Designing a minibinder against a bacterial DUF4920 domain-containing protein

Target sequence: MIKKSKWSNGLFNKVMVVLLILLTSTSCSSEGEKFGAPIDAKKGSAVTLNQIFINPAGYEGKNVIVESQAGQVCQTSGCWVMLTDGMNQLFVQFYSFTVRPPKGSTLRVQGVLKLQNKVPFLAGEGLEILR

Starting binder sequence: PPHTEEELFEEMERIMQNPEDEMIEKFREFIRRNAKNERVRRRLERILEKDVEEIRRKIKNPRLRKRALQTGMRAIMMLLLRQ

All structures and binding outcomes here were computed, and none was measured experimentally.

Round 1 made p.Gly72Ser in binder helix 4, where glycine grazed target Gln116. In short, binding was predicted to improve, and the substitution was kept. Serine made the same faint contact, so the gain may have come from replacing flexible glycine and steadying the helix.

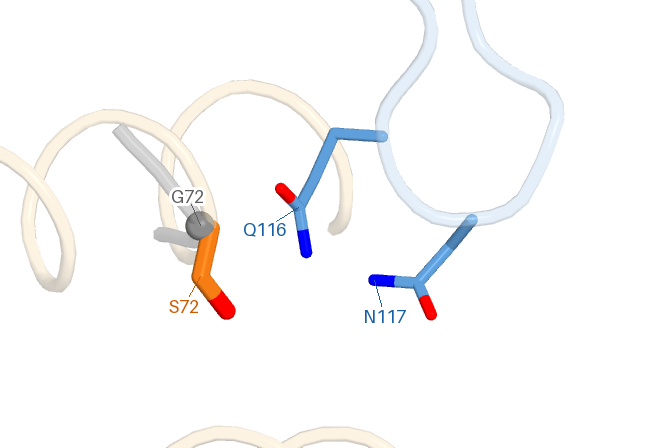
Binder p.Gly72Ser near target Gln116 and Asn117, with the old side chain gray, the new one orange and target residues blue. In every panel, a dashed line is a polar contact in that particular model; the text follows the consensus of the predictions, so the two can differ.

Round 2 tried p.Ala75Val in helix 4, where alanine rested against target Gln116 and Val119. Relative to the running best, predicted association was essentially unaltered, so alanine stayed. Valine also reached target Phe121, but losses elsewhere, including the hydrogen bond from binder Asp51 to target Gln116, may have offset this.

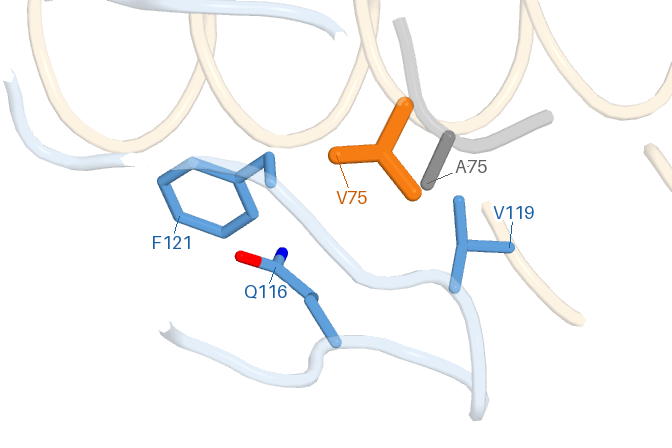
Binder p.Ala75Val with target Gln116, Val119 and Phe121.

Round 3 introduced p.Glu6Met in helix 1, where glutamate lay against target Gln72. The binder ended up with far worse predicted binding, and the substitution was dropped. Methionine kept that contact, but binder Phe9 and Met78 both lost touch with target Phe91. Removing a negative charge near target Lys103 may also have been costly.

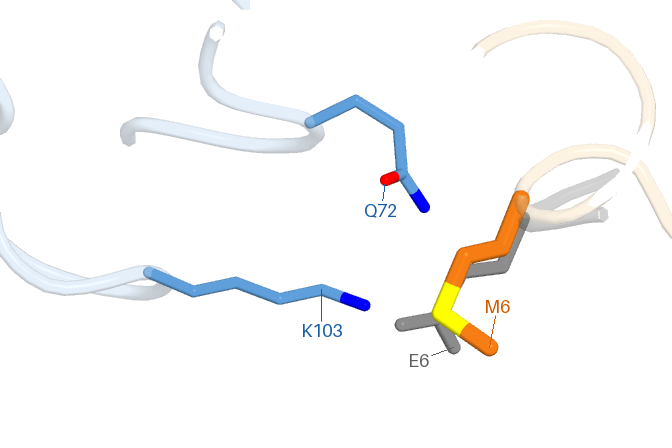
Binder p.Glu6Met with target Gln72 and Lys103.

Round 4 made p.Leu64Lys in helix 4, where leucine had no lasting target contact. This variant was expected to associate more readily than the running best, and replaced it. Lysine made no lasting contact either, so the interface did not explain the gain.

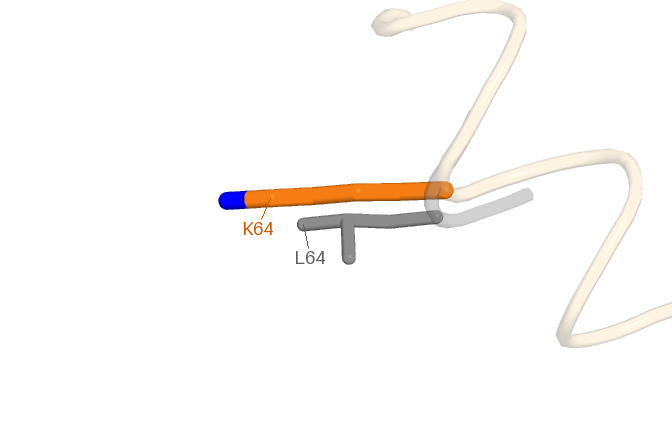
Binder p.Leu64Lys, with no target residue close enough to draw.

Round 5 repeated p.Ala75Val, now with binder Lys64 present and alanine still touching target Gln116 and Val119. The change seemed to do nothing for predicted binding and was set aside. Valine again reached target Phe121, which was apparently insufficient by itself.

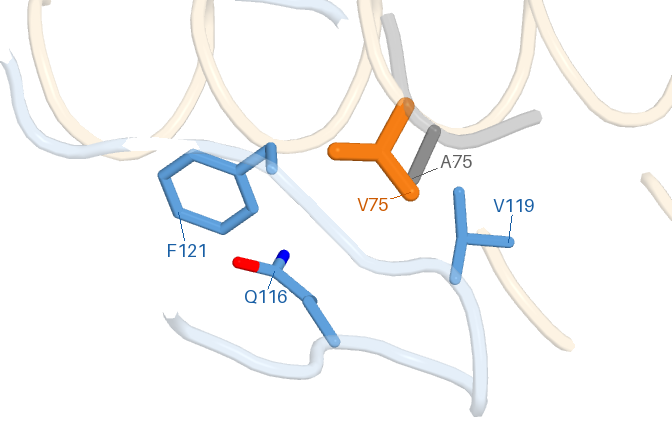
Binder p.Ala75Val beside target Gln116, Val119 and Phe121.

Round 6 placed p.Asn18Tyr in a binder loop, where asparagine had no persistent target contact. With tyrosine in place, the binder was predicted to bind as before, so asparagine stayed. The ring found no partner on the target, which probably explained the indifference.

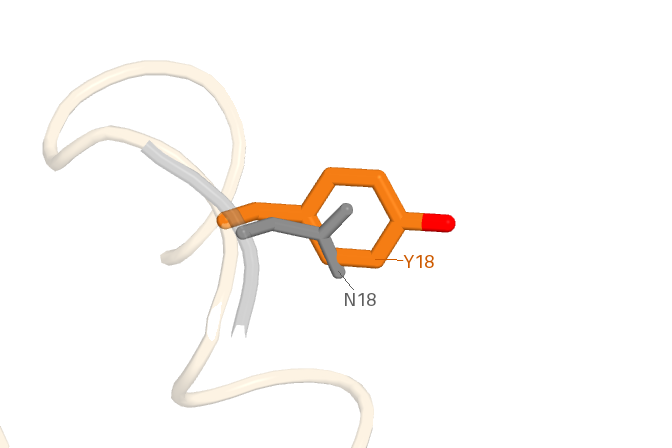
Binder p.Asn18Tyr, with no target residue within drawing range.

Round 7 combined p.Ile47Leu + p.Ala75Val + p.Ile76Leu. Binder Ile47 in helix 3 touched target Asn117; in helix 4, Ala75 met target Gln116 and Val119, while Ile76 had no stable contact. The verdict was likely better binding, and all three were carried forward. Leu47 retained its contact, Val75 added target Phe121, and Leu76 brushed target Asn117, which gained a hydrogen bond from binder Lys50. Since valine alone had been neutral, the leucines or the combination may have improved the fit around that target loop.

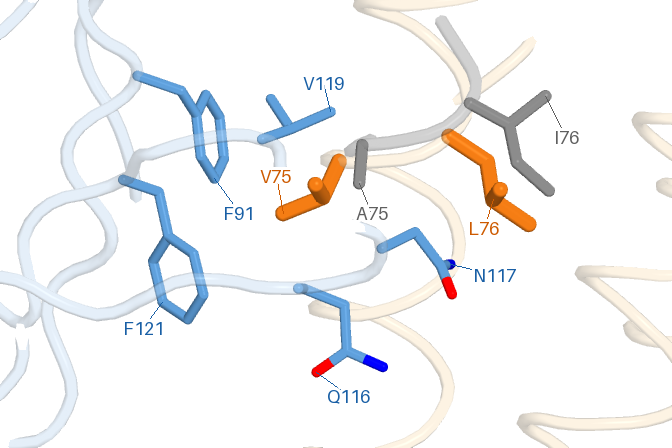
Binder p.Ala75Val + p.Ile76Leu with target Phe91, Gln116, Asn117, Val119 and Phe121.

Round 8 tried p.Arg74Lys in helix 4, where arginine lay against target Trp80 and Phe91 and hydrogen-bonded to target Gln93. Relative to the running best, this weakened the modelled association and was discarded. Lysine preserved those contacts, but binder Thr71 lost its hydrogen bond to target Gln93. Arginine's broad, flat tip may have organized this patch better than lysine's small amine.

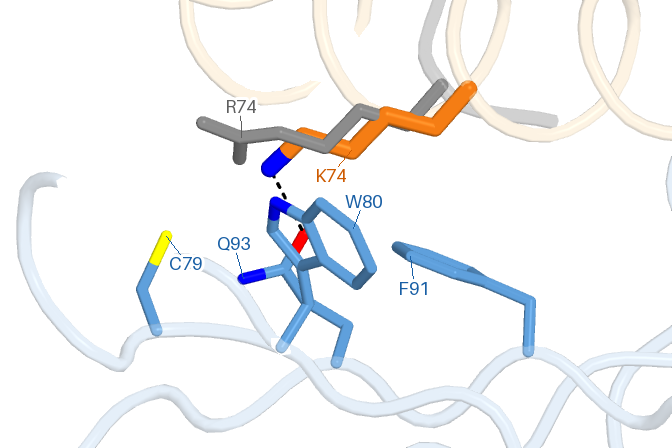
Binder p.Arg74Lys with target Cys79, Trp80, Phe91 and Gln93.

Round 9 combined p.Asp51His + p.Thr71Tyr + p.Leu79Gln. In helix 3, Asp51 hydrogen-bonded to target Gln116 and Asn117. In helix 4, Thr71 hydrogen-bonded to target Gln93 and touched target Phe121, while Leu79 met target Val119. Predicted binding ended up worse, and none was kept. Tyr71 reached target Phe94 and Tyr95, and Gln79 bonded to target Asn117. However, His51 lacked the hydrogen bond to target Gln116, and binder Lys50 and Arg74 lost theirs to target Asn117 and Gln93, respectively. The new contacts probably failed to repay this disruption.

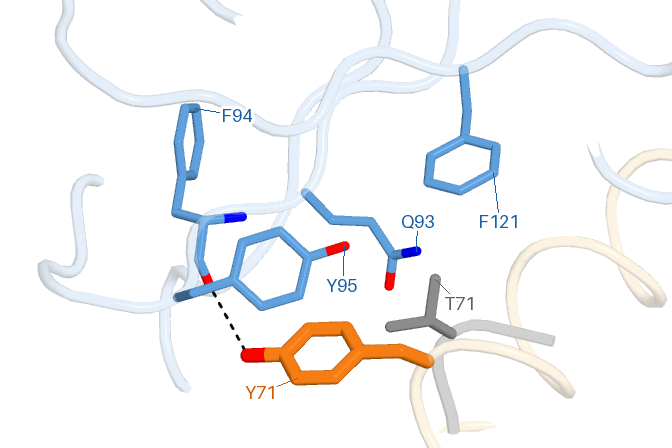
Binder p.Thr71Tyr with target Gln93, Phe94, Tyr95 and Phe121.

Round 10 made p.Leu47Glu in helix 3, where leucine leaned on target Asn117. The variant was predicted to associate far less readily than the running best and was rejected. Glutamate still touched that asparagine, but the hydrogen bond from binder Lys50 disappeared. The carboxylate may have diverted the lysine or been costly to shield from water.

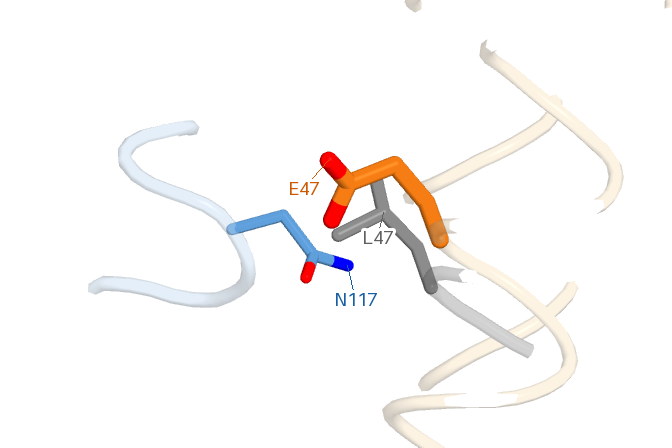
Binder p.Leu47Glu with target Asn117.

Round 11 tried p.Leu79Ile in helix 4, where leucine touched target Val119. The change seemed neither to help nor to hurt predicted binding, so leucine stayed. Isoleucine made the same contact, suggesting that either hydrophobic shape served.

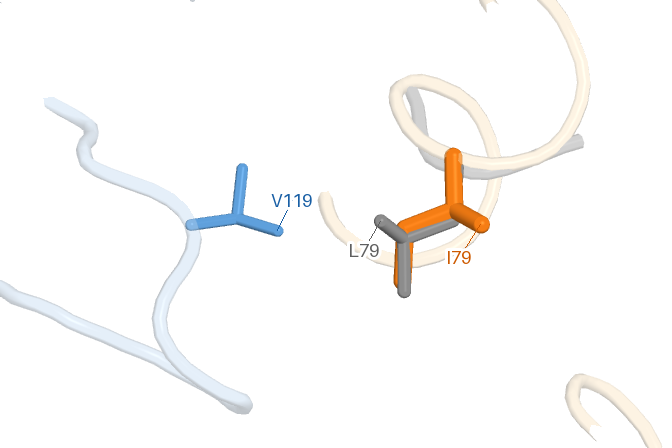
Binder p.Leu79Ile with target Val119.

Round 12 combined p.Glu25Arg + p.Leu47Met + p.Ser72Ala. Binder Leu47 touched target Asn117, whereas Glu25 in helix 2 and, by now, Ser72 had no lasting contact. Once substituted, the binder was expected to bind more loosely, and the set was dropped. Arg25 found no target partner, Met47 kept the existing contact, and Ala72 grazed target Gln116. Binder Lys50 again lost its bond to target Asn117, a plausible cause that could not be assigned to one substitution.

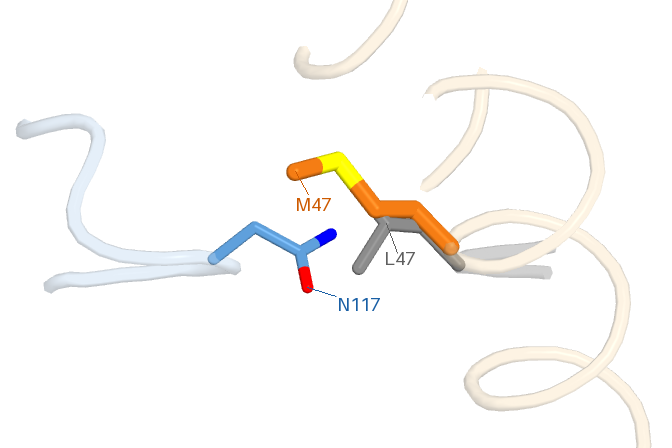
Binder p.Leu47Met with target Asn117.

Round 13 made p.Glu6Met + p.Gln17Tyr + p.Met78Tyr. In helix 1, Glu6 skimmed target Gln72 and Gln17 skimmed target Thr76; in helix 4, Met78 rested on target Met82 and Phe91. In short, predicted binding was far worse, and none was retained. Met6 remained a faint contact and Tyr17 settled against target Thr76, while Tyr78 traded target Phe91 for target Gln89 and Val119. Because p.Glu6Met alone had been very damaging, neither tyrosine could be blamed with confidence.

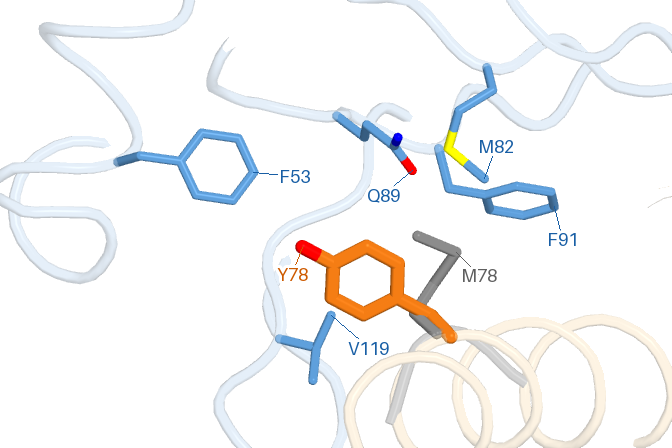
Binder p.Met78Tyr with target Phe53, Met82, Gln89, Phe91 and Val119.

Round 14 combined p.Phe9Tyr + p.Arg74His + p.Val75Ile. In helix 1, Phe9 touched target Gln72, Trp80 and Met82. Binder Arg74 engaged target Trp80, Phe91 and Gln93, and binder Val75 met target Gln116, Val119 and Phe121. Computed association was about level with the running best, which stood. Tyr9 kept the same partners, Ile75 added target Phe91, and His74 hydrogen-bonded to target Trp80 instead of Gln93. Histidine's flat ring may have suited the aromatic patch, or the other substitutions may have masked a cost.

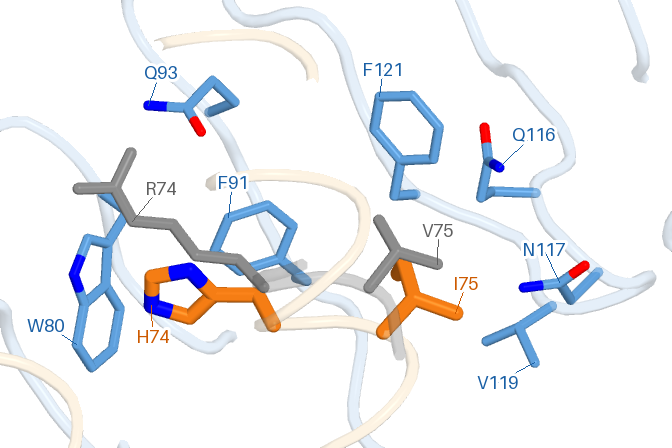
Binder p.Arg74His + p.Val75Ile with target Trp80, Phe91, Gln93, Gln116, Val119 and Phe121.

Round 15 introduced p.Leu48Gln + p.Arg67Gln + p.Ala68Glu, the first in helix 3 and the others in helix 4. None of the old residues held a persistent target contact in the running best. The binder ended up with better predicted binding, and all three were kept. Gln67 lay against target Tyr95, Glu68 brushed the same ring, and Gln48 remained without a partner. A backbone hydrogen bond also linked binder Ser72 and target Gln116. These additions plausibly helped, though no substitution was tested alone.

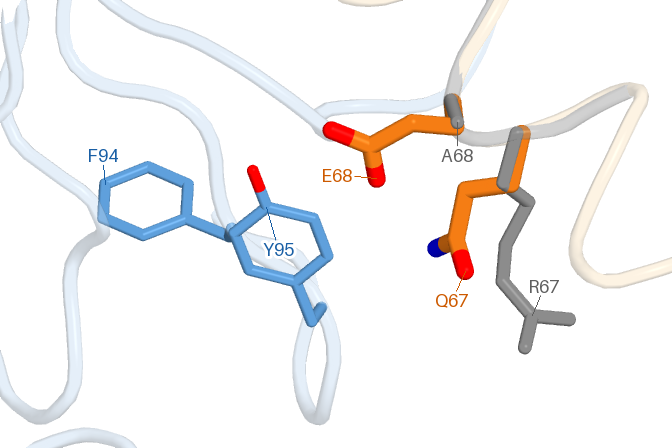
Binder p.Arg67Gln + p.Ala68Glu with target Phe94 and Tyr95.

Round 16 tried p.Glu5Met + p.Glu6Asp + p.Gln17Leu in helix 1, where both glutamates grazed target Gln72 and the glutamine grazed target Thr76. The variant was predicted to associate about as readily as the running best and was not adopted. Met5 pressed against target Gln72, Asp6 hydrogen-bonded to it and formed a salt bridge with target Lys103, and Leu17 remained marginal. Losing the recently gained contacts of binder Gln67 and Ser72 may have cancelled any benefit.

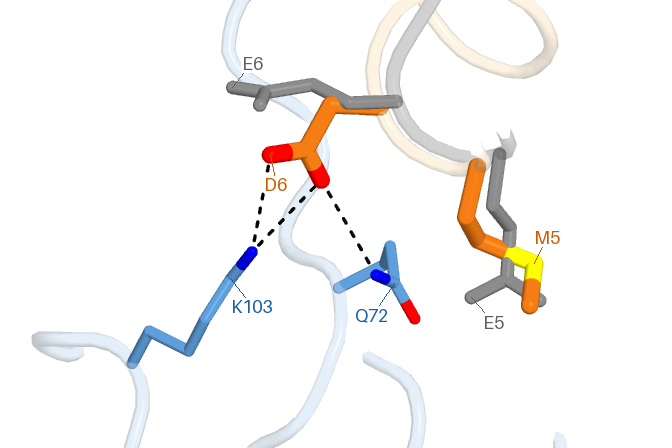
Binder p.Glu5Met + p.Glu6Asp with target Gln72 and Lys103.

The best design overall came from round 15 and carried p.Ile47Leu + p.Leu48Gln + p.Leu64Lys + p.Arg67Gln + p.Ala68Glu + p.Gly72Ser + p.Ala75Val + p.Ile76Leu. Its predicted binding was far better than that of the starting binder, and its interface was modelled with confidence.

Final binder sequence: PPHTEEELFEEMERIMQNPEDEMIEKFREFIRRNAKNERVRRRLERLQEKDVEEIRRKIKNPRKRKQELQTSMRVLMMLLLRQ

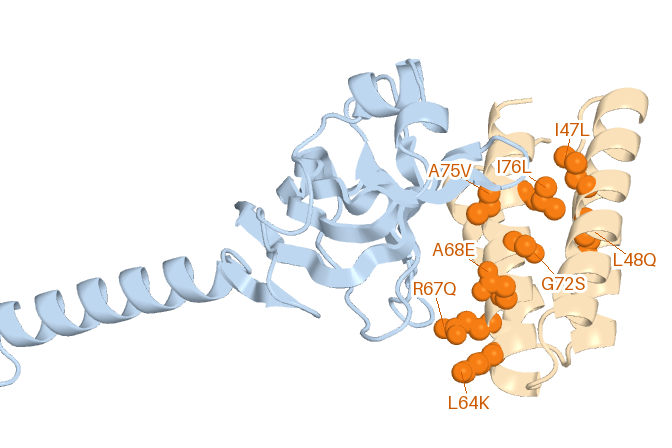
The final complex, with the target pale blue, the binder pale orange and side chains that differ from the start as orange spheres.

The predictions favored a binder that covered target Trp80, Met82, Phe91, Val119 and Phe121, using an aromatic residue at position 9 and medium-sized hydrophobic residues at 75, 78 and 79. Hydrogen bonds framed this patch: binder Glu13 to target Trp80, binder Thr71 and Arg74 to target Gln93, and binder Arg82 to the backbone of target Gln89. Around target Gln116 and Asn117, the favored arrangement was binder Leu47 with hydrogen-bonding Lys50 and Asp51. The predictions also preferred an acidic residue at binder position 6, serine over glycine at 72, lysine over leucine at 64 and, as a group, Gln48, Gln67 and Glu68. They argued against methionine at 6, glutamate at 47, lysine at 74, and combinations that broke the bond between binder Lys50 and target Asn117.